The target is a YgiT-type zinc finger protein from Paenibacillus.

Target sequence: MSYSVATIGKDSEGLMRKSRAKCECGSSAELQYKAKLGRFGIHKVTVFNVPVYSCNGCGNSFMNGSDAKKFAKRIEDAVKSNLIEINFD

Starting nanobody, numbered sequentially along the chain: QVQLVESGGGLVQSGDSLRLSCTASGRRLDWRDMGWYRQAPGKRRELVADIMSNGITDYADSVKGRFTISRDNTKDTVYLQMNSLKPEDTAVYYCNAEAGFGMNEYWGKGTQVTVSS

Structure prediction before any mutation:
Amino acid sequence: MSYSVATIGKDSEGLMRKSRAKCECGSSAELQYKAKLGRFGIHKVTVFNVPVYSCNGCGNSFMNGSDAKKFAKRIEDAVKSNLIEINFD
Amino acid sequence: QVQLVESGGGLVQSGDSLRLSCTASGRRLDWRDMGWYRQAPGKRRELVADIMSNGITDYADSVKGRFTISRDNTKDTVYLQMNSLKPEDTAVYYCNAEAGFGMNEYWGKGTQVTVSS
Repeated sequence: MSYSVATIGKDSEGLMRKSRAKCECGSSAELQYKAKLGRFGIHKVTVFNVPVYSCNGCGNSFMNGSDAKKFAKRIEDAVKSNLIEINFD
Repeated sequence: QVQLVESGGGLVQSGDSLRLSCTASGRRLDWRDMGWYRQAPGKRRELVADIMSNGITDYADSVKGRFTISRDNTKDTVYLQMNSLKPEDTAVYYCNAEAGFGMNEYWGKGTQVTVSS
């Protein structure tokens, strides 16, 4: 690997993301990197490579709090820059 | 244990109307976006309509003028009024809701809508 390993899998606070998290339904949710549609006002932004825990039992998904805050900020900034597609990082 | 429960689906004829409801049950959350997606056999799930907490709505082009989304925040419920139904509207309709700026995304199990000619 020719790039920094220290930043892979880390959230905006520099903490390693767990590969699994417990869903409210009691099942395990797996960390995945997915495209998500974000919204700010009437504007929509597709955000690629979003870290999302996807539940194997109920199909619901969630993000940790720091990633969710970054997601919202990234969308707001993208809308202000007239972008419709961005990467999470 | 948050669950989204859809109702109101069924078999109808072309030109008929249906009203779908979706209620979030369990823990009360600050629901931001609520909406409806649909999936016909062999197709990808597609957005039909959504409504933001501030009341802003969006619709797929294929349903504009025929479908109306609304929400009742006192009941954590979103509705889809479907008028002038066509056979191509036949699909499983899924409720979707997001809380916490996308922190949590929930899906219902779906309700079948079948429109015969």

Every structure here is computed and every verdict on binding is a prediction drawn from the modelled interface, not a measurement.

What happens when the binder takes D33Y in CDR1 and E105P in CDR3?

Result: The pair is predicted to be damaging. In the parent sequence, Asp33 forms a salt bridge with target Arg39, while Glu105 forms one with target Lys36 and hydrogen-bonds to target Ser61, backbone to backbone included. Both charges go, and proline has no backbone NH to donate. The design cannot be placed reliably, so these explanations are inferences.

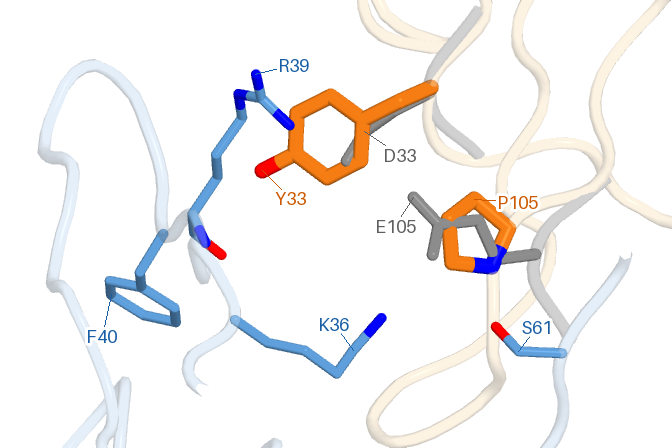
D33Y and E105P, laid onto the parent's pose near target Lys36, Arg39 and Ser61, with old side chains gray, new ones orange and target residues blue. Only one of the repeated predictions is pictured each time, with dashes for its possible hydrogen bonds; the text counts only contacts that most of the models share.

What about F101N and Y106K, both in CDR3?

Result: The prediction is that they are damaging. Binder Phe101 grazes Phe71 and Ala72 on a target helix, and Tyr106 rests against target Asn60. Trading both rings for polar side chains plausibly costs packing, though the new binding geometry is uncertain.

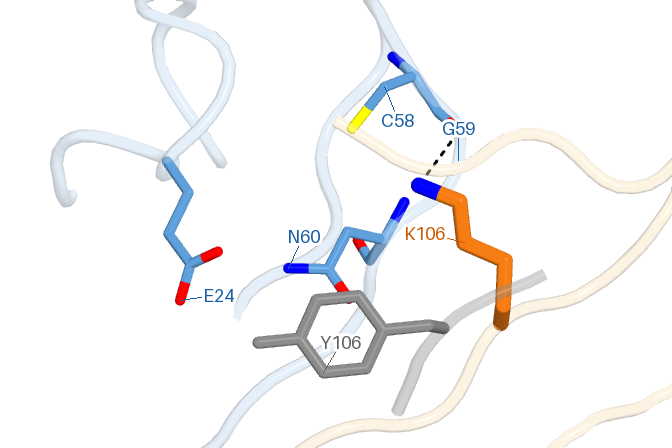
Y106K beside target Glu24, Gly59 and Asn60.

Do the conservative mutations I56V and E105Q make a difference?

Result: They too are predicted to be damaging. Ile56, in the binder's CDR2, lies against Ile42 in a target loop, and valine has a shorter reach. Glutamine keeps the shape of Glu105 but lacks the charge that attracts target Lys36. Without a dependable pose, either could be responsible.

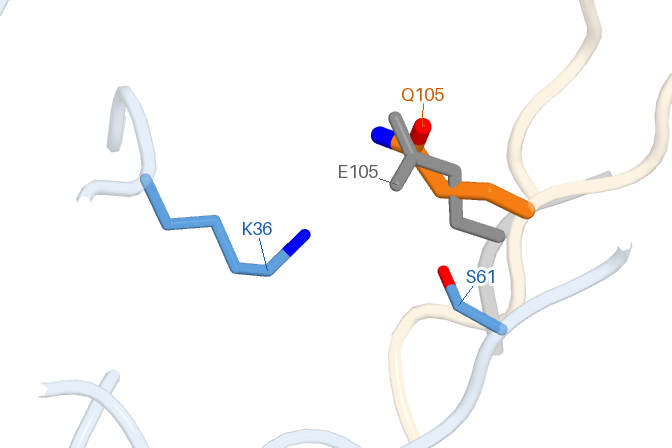
E105Q with target Lys36 and Ser61.

How does the binder respond to I56E with M103I?

Result: A damaging effect is predicted. Glutamate brings a charge to the position facing hydrophobic target Ile42. In CDR3, Met103 touches target Ala68 and makes a backbone hydrogen bond with target Met63, an arrangement that stiffer, branched isoleucine may fit less well. The model settles on no clear placement.

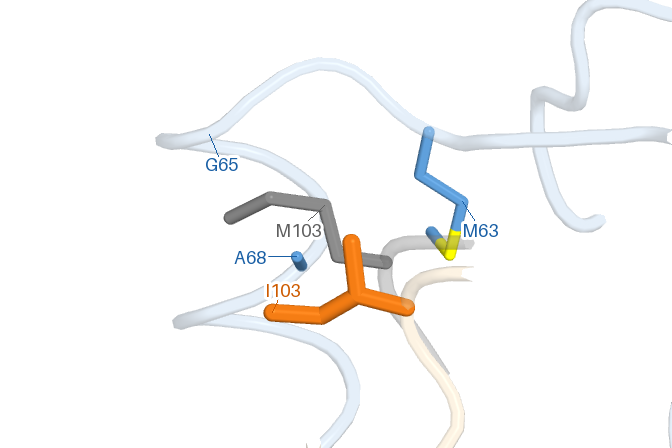
M103I near target Met63, Gly65 and Ala68.

What do G102P and Y106N do to CDR3?

Result: This design is predicted to be severely damaging. Binder Gly102 only brushes target Lys36 and Met63, but glycine allows backbone shapes that proline forbids. Asparagine also removes the ring lying on target Asn60. A distorted loop is one possible cause, although the pose is too uncertain to tell.

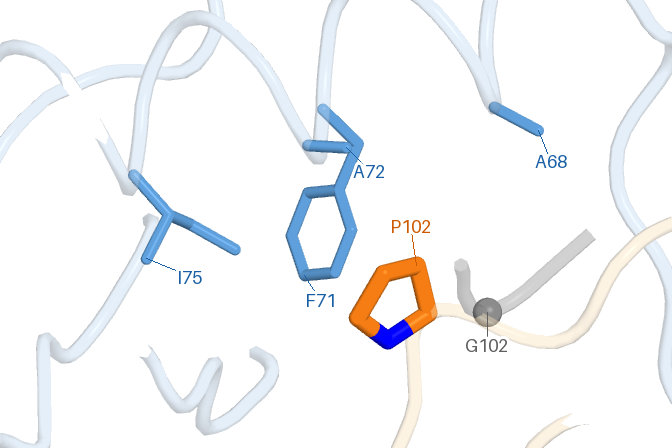
G102P with target Ala68, Phe71, Ala72 and Ile75.

Suppose CDR1 takes R27S and D33N. What follows?

Result: The combination is predicted to be advantageous. Binder Arg27 had a salt bridge with target Glu24, whereas Ser27 makes no lasting contact. Asn33 lies against target Arg39 in place of aspartate's salt bridge. Losing charge pairs does not readily explain a gain, but it suggests that neither is indispensable. This design becomes the parent sequence.

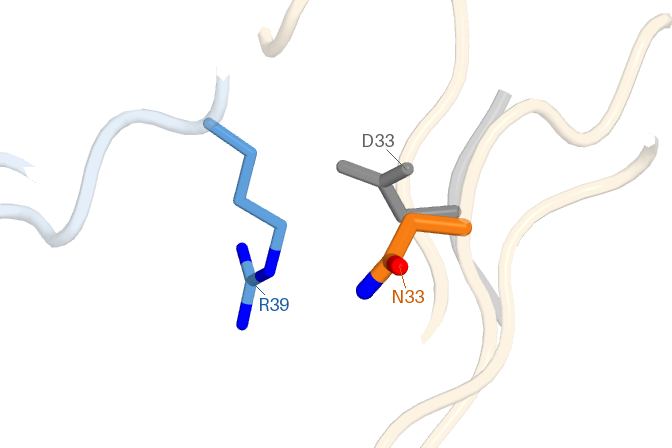
D33N next to target Arg39.

Where do D58Q in CDR2 and N104I in CDR3 lead?

Result: Together they are predicted to be severely damaging. Binder Asp58 sits against Lys44 on a target strand and forms a salt bridge that neutral glutamine cannot. Asn104 lightly touches target Ser61 and Phe62, and branching there might disturb the neighbouring backbone contacts. No trustworthy pose emerges to separate these ideas.

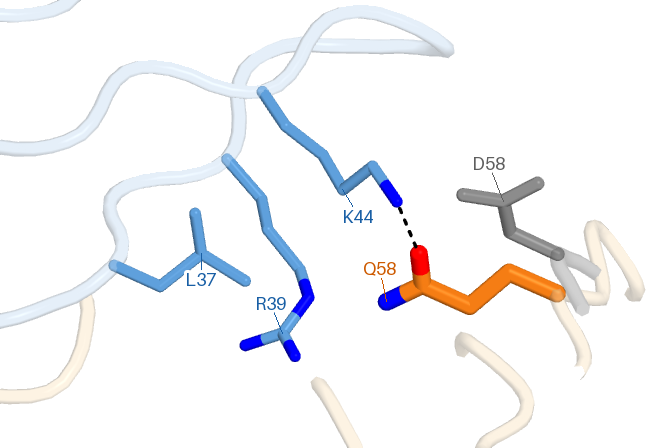
D58Q with target Leu37, Arg39 and Lys44.

What if G102D and E105S shift a negative charge along CDR3?

Result: The predicted effect is severely damaging. Serine cannot replace the salt bridge from binder Glu105 to target Lys36. Gly102 is also near that lysine, but an aspartate there evidently does not rescue the design, and it may restrict the loop. How this design docks remains unresolved.

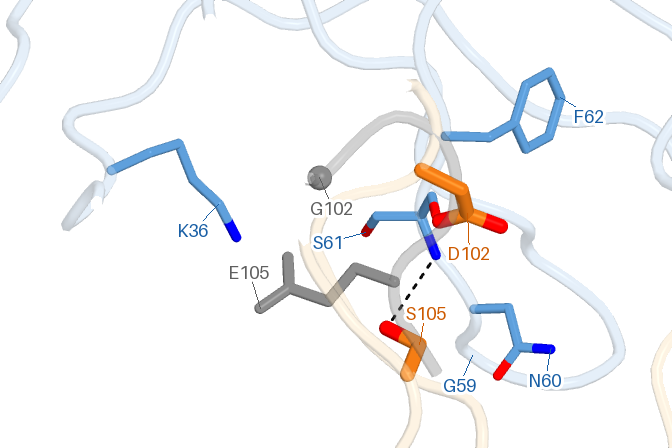
G102D and E105S near target Lys36, Asn60, Ser61 and Phe62.

How do S27R and F101Y compare with the parent sequence?

Result: They are predicted to be advantageous. Binder Arg27 regains its salt bridge with target Glu24, where serine had no stable contact. Phe101 only skimmed target Phe71, while Tyr101 settles against Ala72 on the same helix. Either may help. The new parent sequence differs from the start by D33N and F101Y.

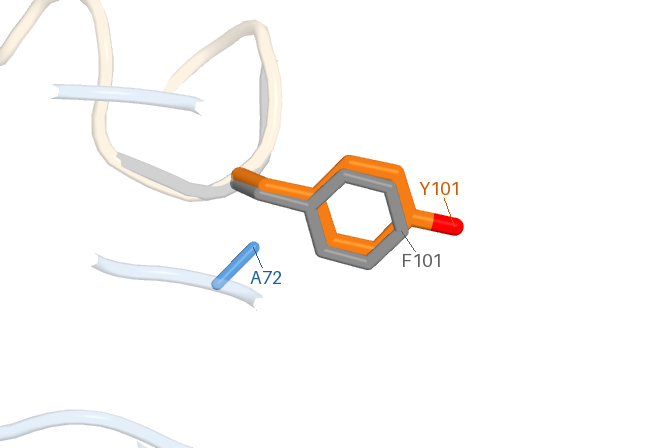
F101Y beside target Ala72.

What comes of the neighbouring mutations M103I and N104T?

Result: The pair is predicted to be severely damaging. Binder Ile103 keeps methionine's backbone bond to target Met63 and its contact with Ala68, and Thr104 lies more closely on target Phe62 than asparagine did. These contacts do not explain the loss. Adjacent side chains that branch close to the backbone may strain the loop.

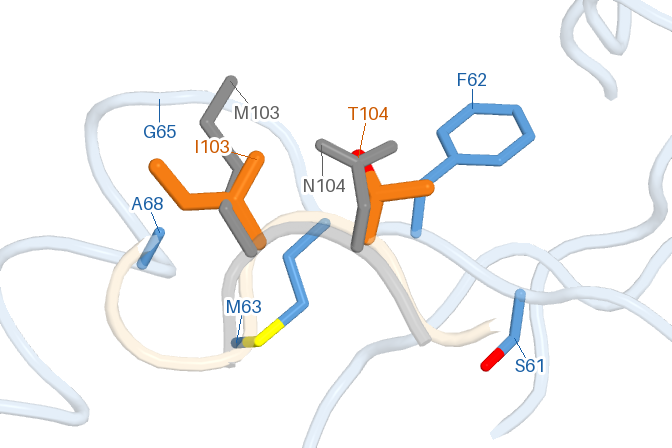
M103I and N104T with target Ser61, Phe62, Met63 and Ala68.

And if M103I is paired with G55L in CDR2?

Result: This is predicted to be damaging. Binder position 55 makes no consistent target contact as glycine or leucine, and Ile103 again keeps methionine's contacts. Nearby, binder Ile56 loses touch with target Gly41, so replacing the glycine may reshape CDR2.

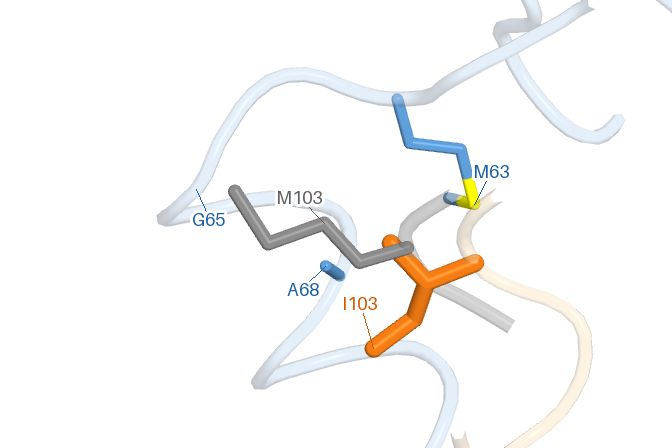
M103I alongside target Met63, Gly65 and Ala68.

What is the effect of N33W with I56L?

Result: An advantageous change is predicted. Binder Trp33 lies against target Arg39 as asparagine did, but its broad ring is chemically well suited to arginine's flat, charged end. Leu56 keeps isoleucine's contact with target Ile42, though not with Gly41. Elsewhere, framework Leu47 now touches target Lys44, Asp58 stops packing against that lysine while still pairing with its charge, and Glu105 gives up a hydrogen bond to target Ser61. The credit cannot be divided, and both mutations enter the parent sequence.

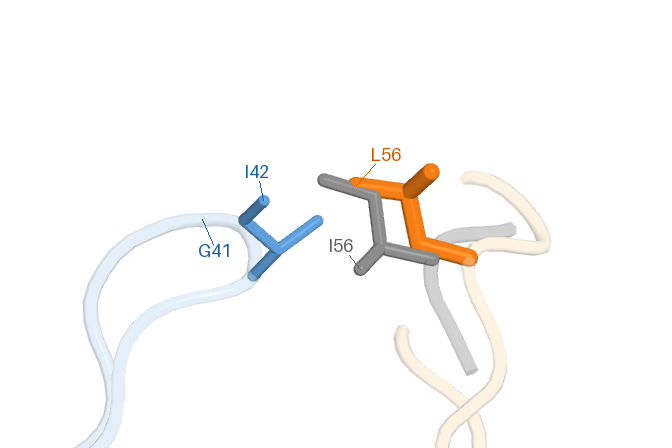
I56L with target Gly41 and Ile42.

How does the design fare with W33N and M103I?

Result: These mutations are predicted to be severely damaging. Binder Asn33 still touches target Arg39, with less surface to offer. Met103 now reaches target Met63, Ala68 and Phe71, of which isoleucine retains only Ala68. Binder Leu47 also leaves target Lys44. A new salt bridge from binder Glu98 to Arg39 apparently cannot offset the reduced packing.

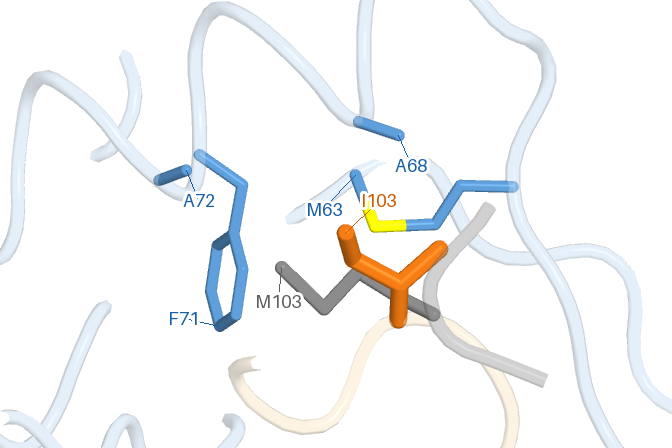
M103I among target Met63, Ala68, Phe71 and Ala72.

Do M103I and N104T behave differently in this parent sequence?

Result: Again they are predicted to be damaging, though less severely. Binder Ile103 makes a backbone bond to target Met63 but loses methionine's packing against Met63, Ala68 and Phe71. Thr104, like asparagine, merely grazes target Ser61 and Phe62. The lost hydrophobic contact is the likelier cause.

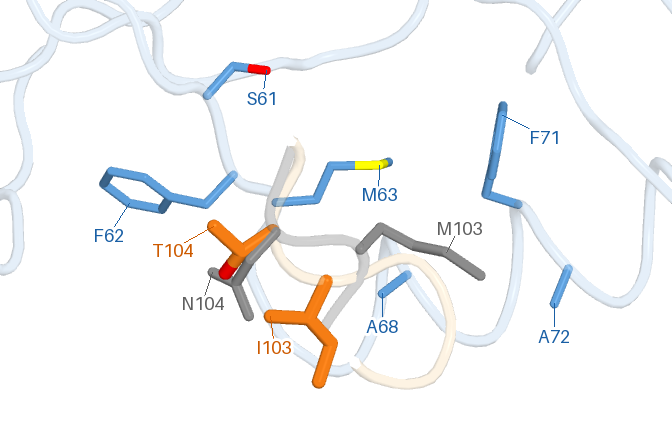
M103I and N104T near target Ser61, Phe62, Met63, Ala68 and Phe71.

What about combining W33N with N104T?

Result: The prediction is severely damaging, even with binder Met103 retained. Asn33 stays against target Arg39, Thr104 moves onto target Phe62, and binder Asp58 regains packing with target Lys44. The added contacts do not account for the decline. Losing the large ring may matter, but threonine could also be unfavourable.

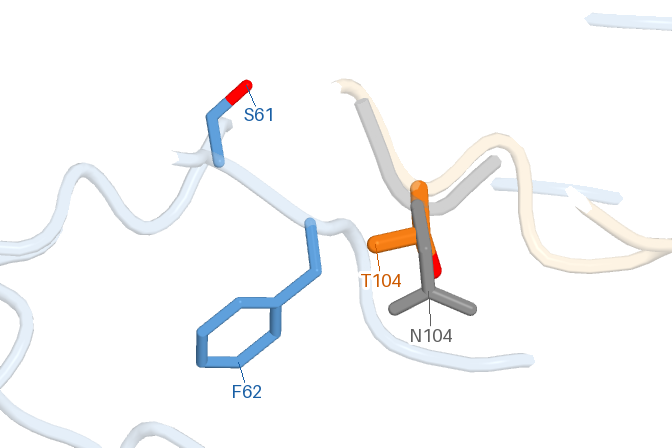
N104T beside target Ser61 and Phe62.

What happens when R27T and E105S put small hydroxyl side chains in place of charged ones?

Result: The design is predicted to be severely damaging. Binder Thr27 loses arginine's salt bridge to target Glu24. Ser105 keeps the backbone bond to target Ser61 but loses the salt bridge to Lys36. New links from binder Glu98 to target Arg39 and from the Gly102 backbone to Lys36 do not compensate. Since an earlier design improved without Arg27, Glu105 is the stronger suspect.

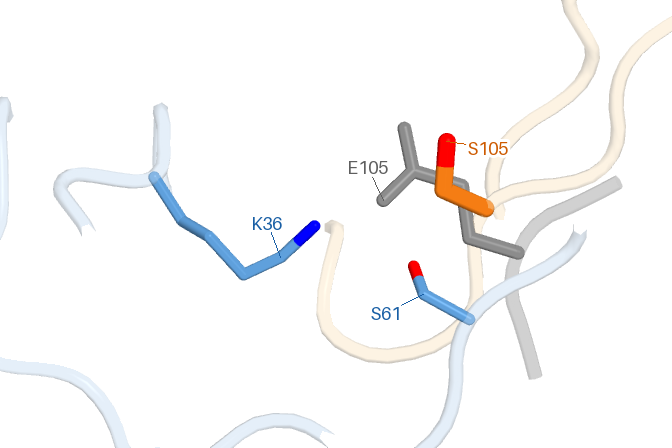
E105S with target Lys36 and Ser61.

How do L56F and Y106T affect the interface?

Result: A severely damaging outcome is predicted. Binder Phe56 touches target Ile42 as leucine did. Thr106 still meets target Asn60 but lacks tyrosine's hydrogen bond to target Glu24, and framework Trp107 loses its backbone hydrogen bond to Asn60. Binder Glu98 gains a salt bridge to target Arg39 and Glu105 a bond to target Ser61, yet the losses around position 106 seem to weigh more.

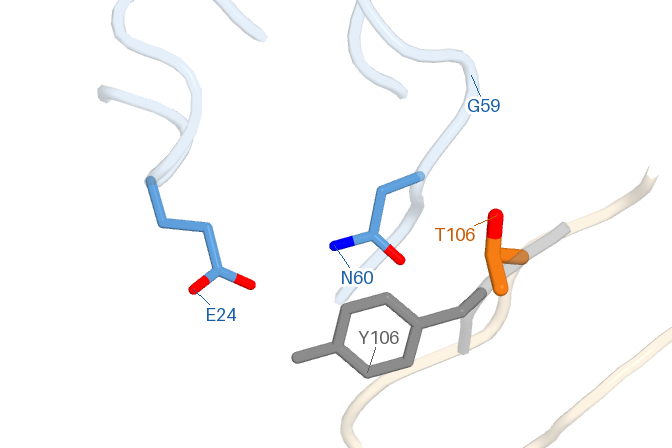
Y106T near target Glu24, Gly59 and Asn60.

What do Y101F and Y106I bring?

Result: They are predicted to be severely damaging. In this parent sequence, binder Tyr101 only brushes target Ala68, and phenylalanine lightly touches Ala68, Phe71 and Ala72. Ile106 stays on target Asn60 but cannot hydrogen-bond to target Glu24. Binder Trp107 again loses its bond to Asn60, although binder Val2 gains one and Glu98 pairs with target Arg39. The recurring losses suggest that Tyr106 helps position this end of CDR3.

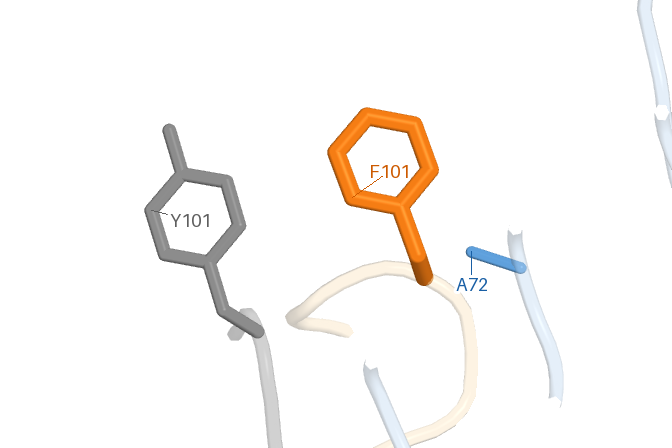
Y101F near target Ala72, with the old binder laid onto the new pose.

The best design overall carries D33W, I56L and F101Y relative to the start. It is predicted to be strongly advantageous over the starting nanobody, and its interface is modelled with confidence.

Final sequence: QVQLVESGGGLVQSGDSLRLSCTASGRRLDWRWMGWYRQAPGKRRELVADIMSNGLTDYADSVKGRFTISRDNTKDTVYLQMNSLKPEDTAVYYCNAEAGYGMNEYWGKGTQVTVSS

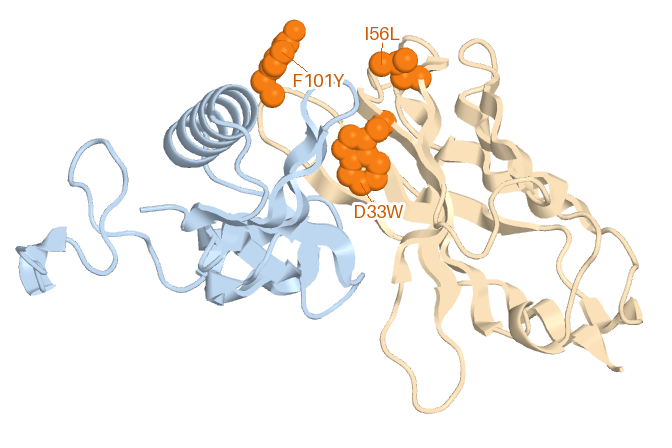
The whole final complex, with the target pale blue, the binder pale orange and the side chains that differ from the start as orange spheres.

So what does this target want from a binder? The predictions favor acidic side chains facing its basic strand residues: binder Asp50 with target Arg39 and Lys44, Asp58 with Lys44, and Glu105 with Lys36. They also favor packing beside those charges, with binder Trp33 on Arg39, Leu47 on Lys44 and a medium-sized aliphatic residue, Leu56, on target Ile42. Binder Arg27 pairs with target Glu24, though it appears less essential.

In CDR3, the predictions favor flexible Gly102, long and unbranched Met103 against target Met63, Ala68 and Phe71, and Tyr106, which offers a ring to target Asn60 and a hydroxyl to Glu24. Hydrogen bonds involving the backbone tie binder Gly102, Glu105 and Trp107 to target Met63, Ser61 and Asn60, respectively. Tyr101 is retained, but its contact with the helix is light.

The predictions argue against replacing Gly102 or Tyr106, removing the charge at 58 or 105, placing branched residues such as isoleucine at 103 or 104, and shrinking Trp33 to asparagine. Because mutations always come in pairs here, these preferences are inferred, and they are firmest where the same pattern recurs, at binder positions 103, 105 and 106.